Refining an antibody Fv against a PatA-like N-terminal domain

The starting design is an antibody Fv whose heavy chain (HC) and light chain (LC) loops rest on the strands and adjoining loops of a bacterial PatA-like N-terminal domain-containing protein.

Target sequence: MGGVKGRLKDMSLVDIIQIFNAERKTAAIHLGSEMGYGRIYMKNGSVVHAVYREFAGVEAFYQLLAWKDGEFEVEPDAASPDKTITGSPEGLILEGLRRLDESRGKEEQGGHVGDMESIRLINRLLELGILEKV

Starting design: VH: EVQLQQSGTVLARPGASVKMSCEASGYTSTRNAMHWLKKRPGQGLEWIGTIYDEGILISYNQRFKGKAKLTAVTSTSTAYMELSSLTNEDSAVYYCTRTDEGETGQEELAYWGQGTTLTVSS VL: DIQMTQTTSSLSASLGDRVTISCRASQDIGKYLTWYQQKPDGTVKLLIYYASNLESGVPSRFSGSGSGTDYSLTISNLEQEDVANYFCQQDQKFPLTFGGGTKLEIK

Here is the predicted structure of the unmutated complex.
């Protein structure tokens, strides 16, 4: 249960959160990359707090979701110093991925690439059982 | 008030190793980052690496991988840097610096130690 | 690595003057730019973070501005205690990198 570490290329932050949600883990996820250092707290499977640079809460969480490279290390049973995030992990992940898609769309100007990636991500979430069809 | 006290001046010969310390006081959180910097005369500062949260994560400048090793001891609030295989290029003043109390993930260098001078001579 | 350049290595000014010190990054650093003051005794103080935010306890005569690759520190109403070396640092991307500094002297 404790001391899991690895690379974000091998196990994405989304994957880590999904597993910890399913297993109702309480832990801190430490993240490091060329973009800096961040920390996400989970309590009983829910994301409850995050910190990164000047950001705290949901904004820190969304910034960290954008990381494709880096390392992580899990601190099991770590208590969060605060509760700044509410809502389901699935909802937080979906909103975070939507923000990434909008950012990429703006950079590509008139690009349908962002729409295609959003569709692919939604389909993957449906396949994984994280999202349910309405 | 956060204070950083660094170990004293070191004289060393080429090929040796040195371990210098940075003792922190005046803070209440274990959630912190300690940065290590190198300053040679006539040159700008170089970032060596950062040790986060008492060693849970350590990030190195690629140019110092294998040269520098960062560690920390929680019970004494002391961070350490070991430099190995010393050459004249390692002669410098070395600083430890730290982010503000209670902040995490930030890379601003709010508190500075007084520096440790290392002189490597043949 | 992101190179930080301060082309002016030294600057002389009179008490009461307004001075501006420049720092340029080799690529966009998204306002992740910090200014430091190093006094002659070697002590270092953080002045400005995130390009324009004044650190607590720093006099309001200090200000920062800029975006993208070009940043400035402005000191208004120069005082004798402002004799120091001023250098910038970026933390947009590791490795952290620093400007070479600008030494400010009073005439």
């Amino acid at each position: 249960m404790g001391g899991v570490k690895g690379r974000l290329k091998d196990m994405s932050l989304v994957d880590i959160i999904q597993i910890f949600n399913a297993e109702r883990k309480t832990a801190a996820i430490h993240l490091g990359s060329e973009m800096g250092y961040g920390r996400i707290y989970m309590k009983n499977g829910s994301v409850v707090h995050a910190v990164y640079r000047e950001f705290a809460g949901v904004e820190a969480f969304y910034q960290l979701l954008a990381w494709k490279d880096g390392e992580f290390e899990v601190e099991p049973d770590a208590a969060s110093p605060d509760k700044t995030i509410t809502g389901s992990p699935e909802g937080l992940i979906l909103e975070g991925l939507r923000r990434l898609d909008e950012s990429r769309g703006k950079e590509e100007q008139g690009g349908h690439v962002g729409d295609m990636e959003s569709i692919r991500l939604i389909n993957r979430l449906l396949e994984l059982g994280i999202l349910e069809k309405v | 008030e956060v204070q950083l006290q660094q170990s004293g001046t070191v004289l060393a010969r080429p090929g040796a190793s040195v371990k210098m310390s940075c003792e922190a006081s005046g803070y209440t959180s274990t959630r912190n980052a300690m940065h290590w910097l190198k300053k040679r005369p006539g040159q700008g500062l170089e970032w060596i690496g950062t040790i986060y949260d008492e060693g849970i994560l350590i990030s190195y400048n690629q140019r110092f991988k294998g040269k520098a090793k960062l560690t920390a001891v929680t019970s004494t609030s002391t961070a350490y840097m070991e430099l190995s295989s010393l050459t004249n290029e390692d002669s410098a003043v070395y600083y430890c610096t730290r982010t503000d109390e209670g902040e995490t993930g930030q890379e601003e260098l709010a508190y500075w130690g007084q520096g440790t001078t290392l002189t490597v001579s043949s | 690595d992101i190179q930080m350049t301060q082309t002016t290595s030294s600057l002389s000014a009179s008490l009461g003057d307004r001075v501006t010190i420049s720092c340029r990054a080799s690529q966009d650093i998204g306002k992740y730019l910090t200014w430091y003051q190093q006094k002659p005794d070697g002590t270092v103080k953080l002045l400005i973070y995130y390009a324009s935010n004044l650190e607590s306890g720093v006099p309001s005569r200090f200000s920062g501005s800029g975006s993208g690759t070009d940043y400035s520190l402005t000191i208004s109403n120069l005082e004798q205690e402002d004799v120091a070396n001023y250098f910038c640092q970026q933390d947009q991307k590791f490795p952290l990198t620093f400007g070479g500094g600008t030494k400010l002297e009073i005439k």

All structures and outcomes here are predicted rather than measured, and real binding may differ. Residues are numbered sequentially along each chain, not by an antibody convention.

The heavy chain covers the strands. HC Y52, I56 and L57 lie across a patch that includes target H30 and Y37, while HC R31 and D53 form salt bridges with target E75 and R39, respectively. The light chain meets the loops, pairing LC D91 with target R53 and LC K93 with target E34.

Trial 1 combines HC Q106P with LC F94V. The glutamine has no steady partner, while the phenylalanine lies against target E34 and G36 and shares a backbone hydrogen bond with E34. The variant ranks lower, so the start remains the working design. No reliable pose emerges. Proline may restrict CDR-H3, or valine may suit CDR-L3 poorly, but the two effects cannot be separated.

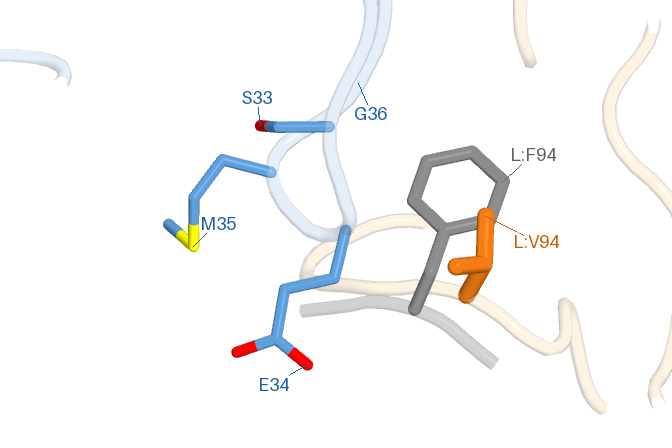
LC F94V beside target S33 through G36, with the old side chain gray, the new one orange and target residues blue. In every panel, a dashed line is a polar contact in that particular model; a bond that most other predictions lack is treated as absent in the text.

Trial 2 makes HC I56Q in CDR-H2, where isoleucine rests on target H30 and E73. The calculation strongly disfavors it and cannot place the Fv with confidence. Although both target residues are polar, their ring face and methylene groups probably offer a surface better suited to a hydrocarbon than to an amide.

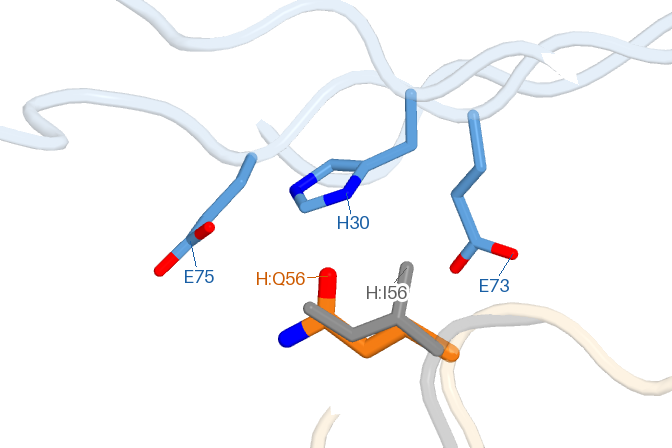
HC I56Q laid onto the earlier pose, near target H30, E73 and E75.

Trial 3 pairs HC Y52M with HC T104P, replacing residues that touch target Y37 and V51, respectively. The ranking is essentially unchanged, and neither mutation is kept. Methionine only grazes target R39, and proline target R53. Target Y37 loses its hydrogen bond to HC D53 but gains packing from HC T50 and LC F94, so losses and gains may cancel.

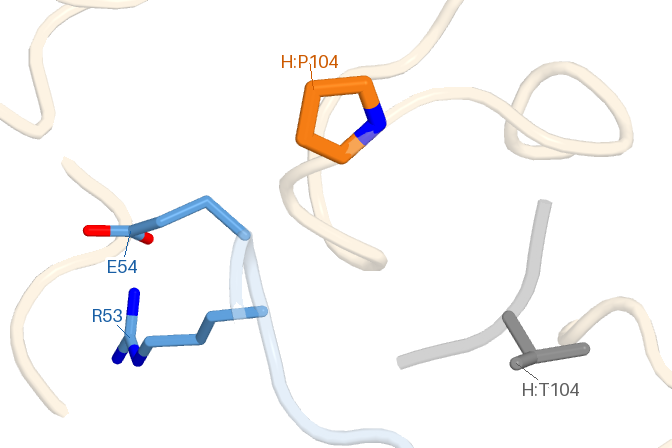
HC T104P near target R53 and E54, with the old binder laid onto the new pose.

Trial 4 tries HC Y52H alone, changing the ring that lies against target Y37. This ranks higher and becomes the working design. Histidine touches the same partner, so the contacts do not explain the gain, though a smaller aromatic ring may fit more comfortably.

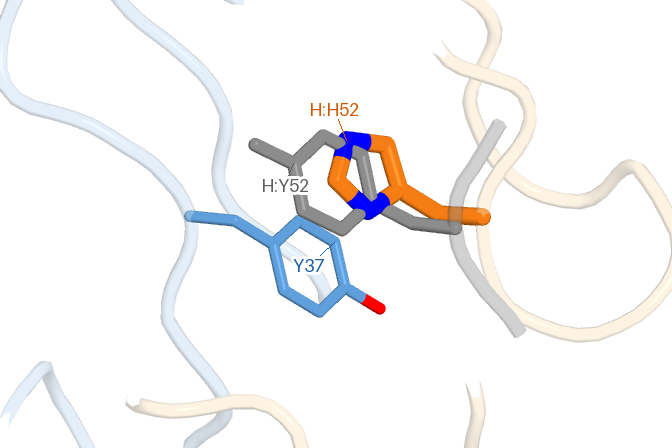
HC Y52H beside target Y37.

Trial 5 introduces HC I56T and LC Q92W. The isoleucine now reaches target E75 as well as H30 and E73, and the glutamine makes a backbone hydrogen bond to target R53. The pair ranks far lower and yields no dependable pose. Threonine keeps isoleucine's branching but offers less nonpolar surface, which could matter as in trial 2, although the bulky tryptophan may also contribute.

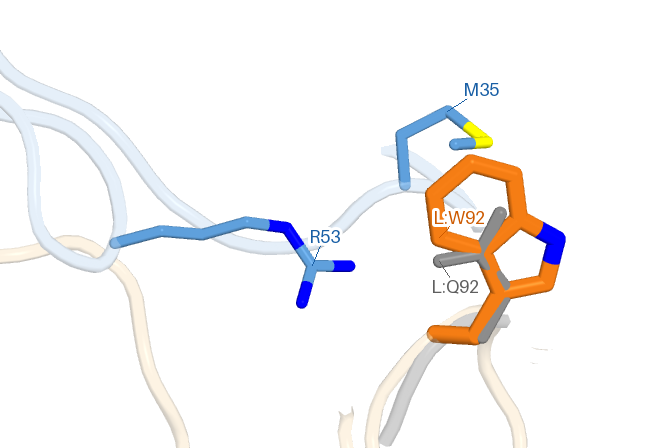
LC Q92W laid onto the earlier pose, near target M35 and R53.

Trial 6 combines HC I56P, at that same patch, with HC T104Y, where threonine now only brushes target R39. The calculation disfavors the combination. Proline still meets target H30 and E73, and tyrosine hydrogen-bonds to target H30 while lying along Y37, G38 and R39. However, packing is lost between HC D53 and target H30 and between HC L57 and target Y37, as is the backbone hydrogen bond from HC G105 to target R53. The new contacts apparently do not repay the displaced ones.

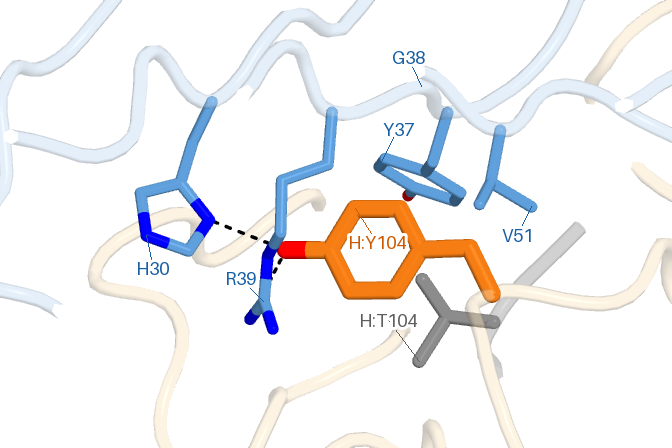
HC T104Y among target H30, Y37, G38, R39 and V51.

Trial 7 makes HC R31K in CDR-H1. The arginine forms a salt bridge with target E75 and lies against target R39 despite their shared charge. The result ranks far below the working design. Lysine keeps the salt bridge but loses the R39 contact, and the bond between HC G105 and target R53 disappears. Flat guanidinium groups can stack on each other, so arginine's shape probably matters here as well as its charge.

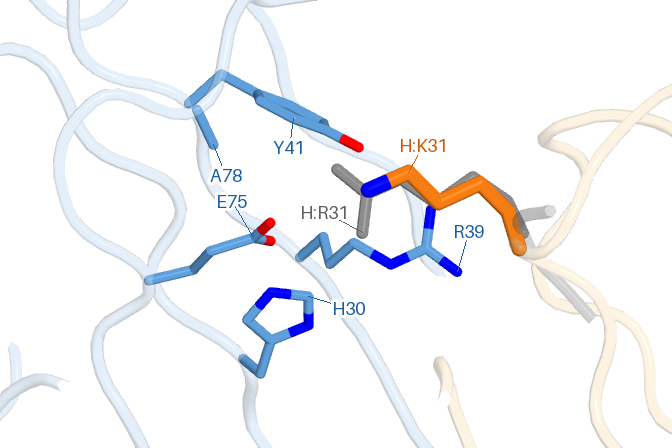
HC R31K with nearby target residues, including R39, Y41 and E75.

Trial 8 joins HC H52M to HC E107Y. Histidine rests on target Y37, and glutamate sits at the edge of target G36 and Y37. This variant is heavily disfavored, with no trustworthy pose to inspect. Methionine was tolerated at HC position 52 in trial 3, which casts some suspicion on the tyrosine, but the backgrounds differ and neither mutation is isolated.

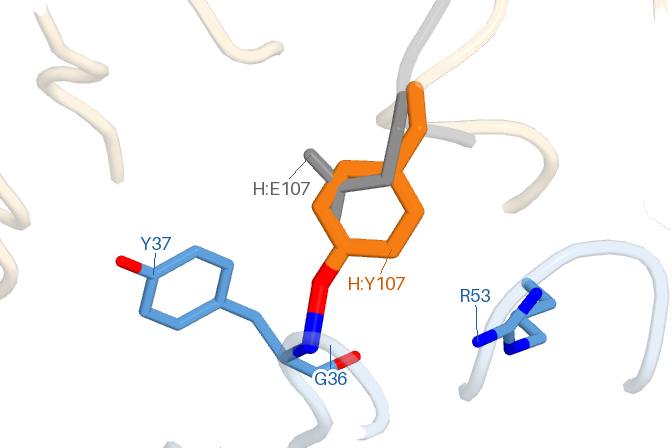
HC E107Y near target G36, Y37 and R53.

Trial 9 tests HC I56L, moving one methyl branch in the side chain that touches target H30, E73 and E75. It ranks lower. Leucine retains the first two contacts but not the third, and HC G105 again loses its bond to target R53. The penalty is milder than with glutamine, suggesting that nonpolar character matters most and shape refines the fit.

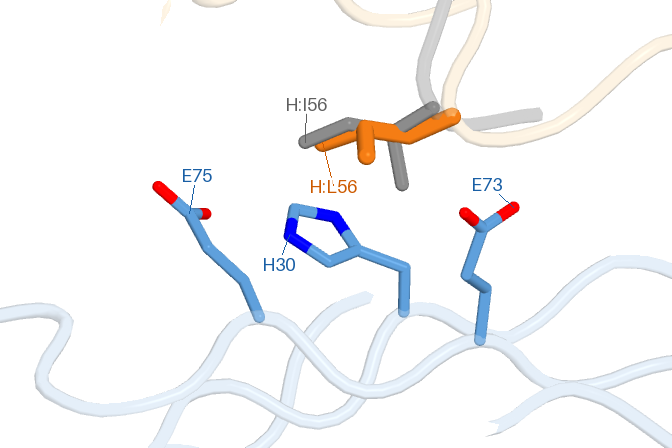
HC I56L beside target H30, E73 and E75.

Trial 10 brings together HC R31F and HC T104P. Arginine engages target R39 and E75, while threonine lightly touches R39. The ranking falls sharply. Phenylalanine still lies on target R39, and proline gains packing on target Y37, G38 and V51 plus a backbone hydrogen bond with R53. Yet the salt bridge to target E75 is gone, as is one between HC E103 and target R39. Since this proline was tolerated in trial 3, losing arginine is the likelier cause.

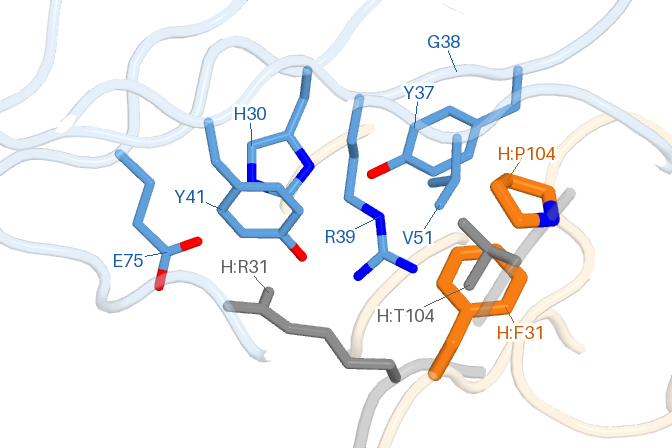
HC R31F and T104P with target residues including Y37, R39, V51 and E75.

Trial 11 makes HC E101Y, at a CDR-H3 position with no consistent target contact. The calculation favors it, and it joins HC Y52H in the working design. Tyrosine settles against target Y37. That added aromatic contact may outweigh the accompanying costs: HC D53 loses its packing on target H30 and approaches the like-charged E75, and HC E103 loses its salt bridge to target R39.

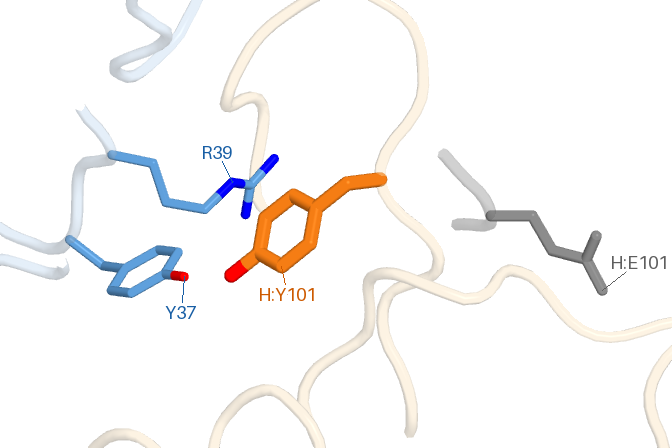
HC E101Y near target Y37 and R39, with the old binder laid onto the new pose.

Trial 12 introduces HC I56D, where isoleucine currently contacts target H30 and E73. The design ranks much lower, and its placement is uncertain. Aspartate removes nonpolar surface and would put a negative charge near target E73 and E75, probably adding repulsion to lost packing.

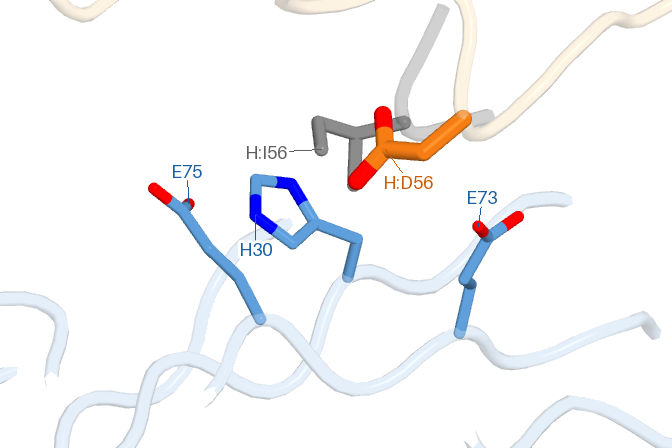
HC I56D laid onto the earlier pose, beside target H30, E73 and E75.

Trial 13 combines HC Q106R with LC F94N. The glutamine now shares a backbone hydrogen bond with target R53. The phenylalanine shares one with target E34 and rests on E34 and G36. The pair ranks higher, and both mutations enter the working design. Both backbone bonds survive, and asparagine still touches target E34, though not G36. Elsewhere, HC E103 gains a salt bridge and backbone hydrogen bond to target R39 and a hydrogen bond to target Y41. HC D53 no longer crowds target E75, while LC Y32 lets go of target E54. The benefit may therefore be indirect, and neither mutation can be credited alone.

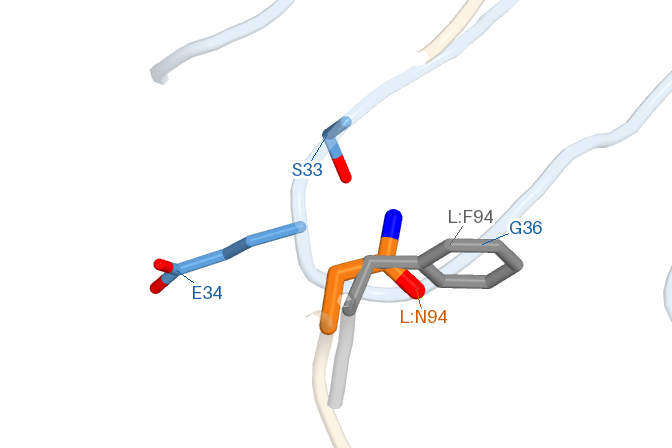
LC F94N beside target S33, E34 and G36.

Trial 14 makes HC E103N, replacing the glutamate that bonds to target R39 and Y41 and touches P81. It ranks about level, leaving the working design as it is. Asparagine only skims target H49, V51 and A56, but HC L57 gains contact with target G32, HC Y101 regains target Y37, and HC T104 bonds to the backbone of target R53. These adjustments may compensate for the lost salt bridge.

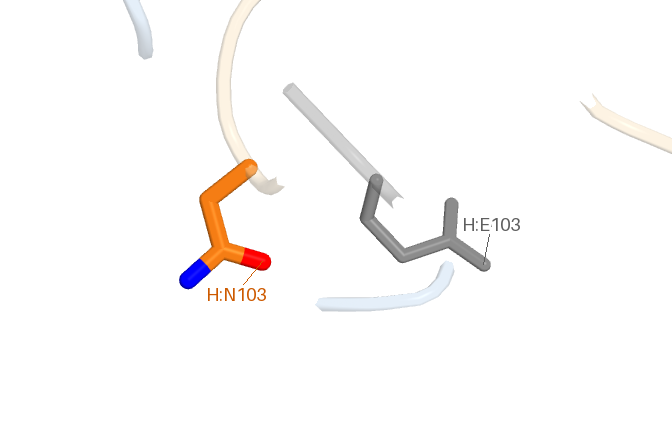
HC E103N, with the old binder laid onto the new pose.

The best design overall comes from trial 13. It carries HC Y52H, E101Y and Q106R with LC F94N, ranks far higher than the start, and has a confidently predicted interface.

Final design: VH: EVQLQQSGTVLARPGASVKMSCEASGYTSTRNAMHWLKKRPGQGLEWIGTIHDEGILISYNQRFKGKAKLTAVTSTSTAYMELSSLTNEDSAVYYCTRTDYGETGREELAYWGQGTTLTVSS VL: DIQMTQTTSSLSASLGDRVTISCRASQDIGKYLTWYQQKPDGTVKLLIYYASNLESGVPSRFSGSGSGTDYSLTISNLEQEDVANYFCQQDQKNPLTFGGGTKLEIK

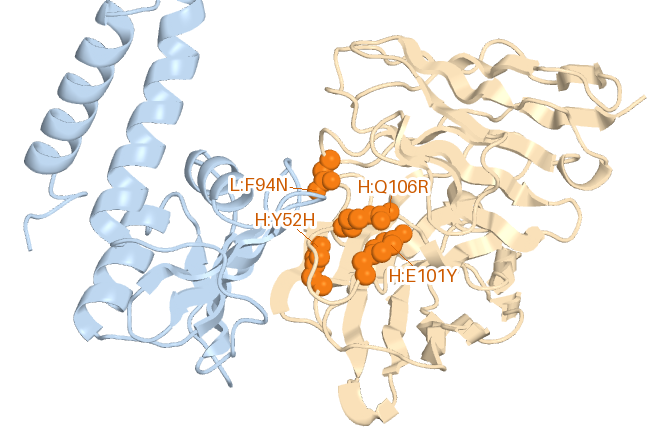
The final complex, with the target pale blue, the binder pale orange and side chains that differ from the start as orange spheres.

On the target's strands, the predictions favor isoleucine at HC 56 against target H30 and E73, and arginine at HC 31 against target R39 and E75. Histidine is the preferred residue tried at HC 52, beside target Y37. Tyrosine is favored over glutamate at HC 101, although its contact with target Y37 does not persist in the final model. HC D53 and L57 complete this patch but were never varied.

Along the loops, the favored design holds target R53 and E34 through backbone hydrogen bonds, including those from HC G105, HC R106 and LC N94, and through salt bridges from the unvaried LC D91 and K93. HC 103 accepts either glutamate or asparagine. For better predicted binding, avoid polar or acidic residues at HC 56, treat even conservative swaps at HC 31 and 56 cautiously, and watch for mutations that cost the backbone bond between HC G105 and target R53.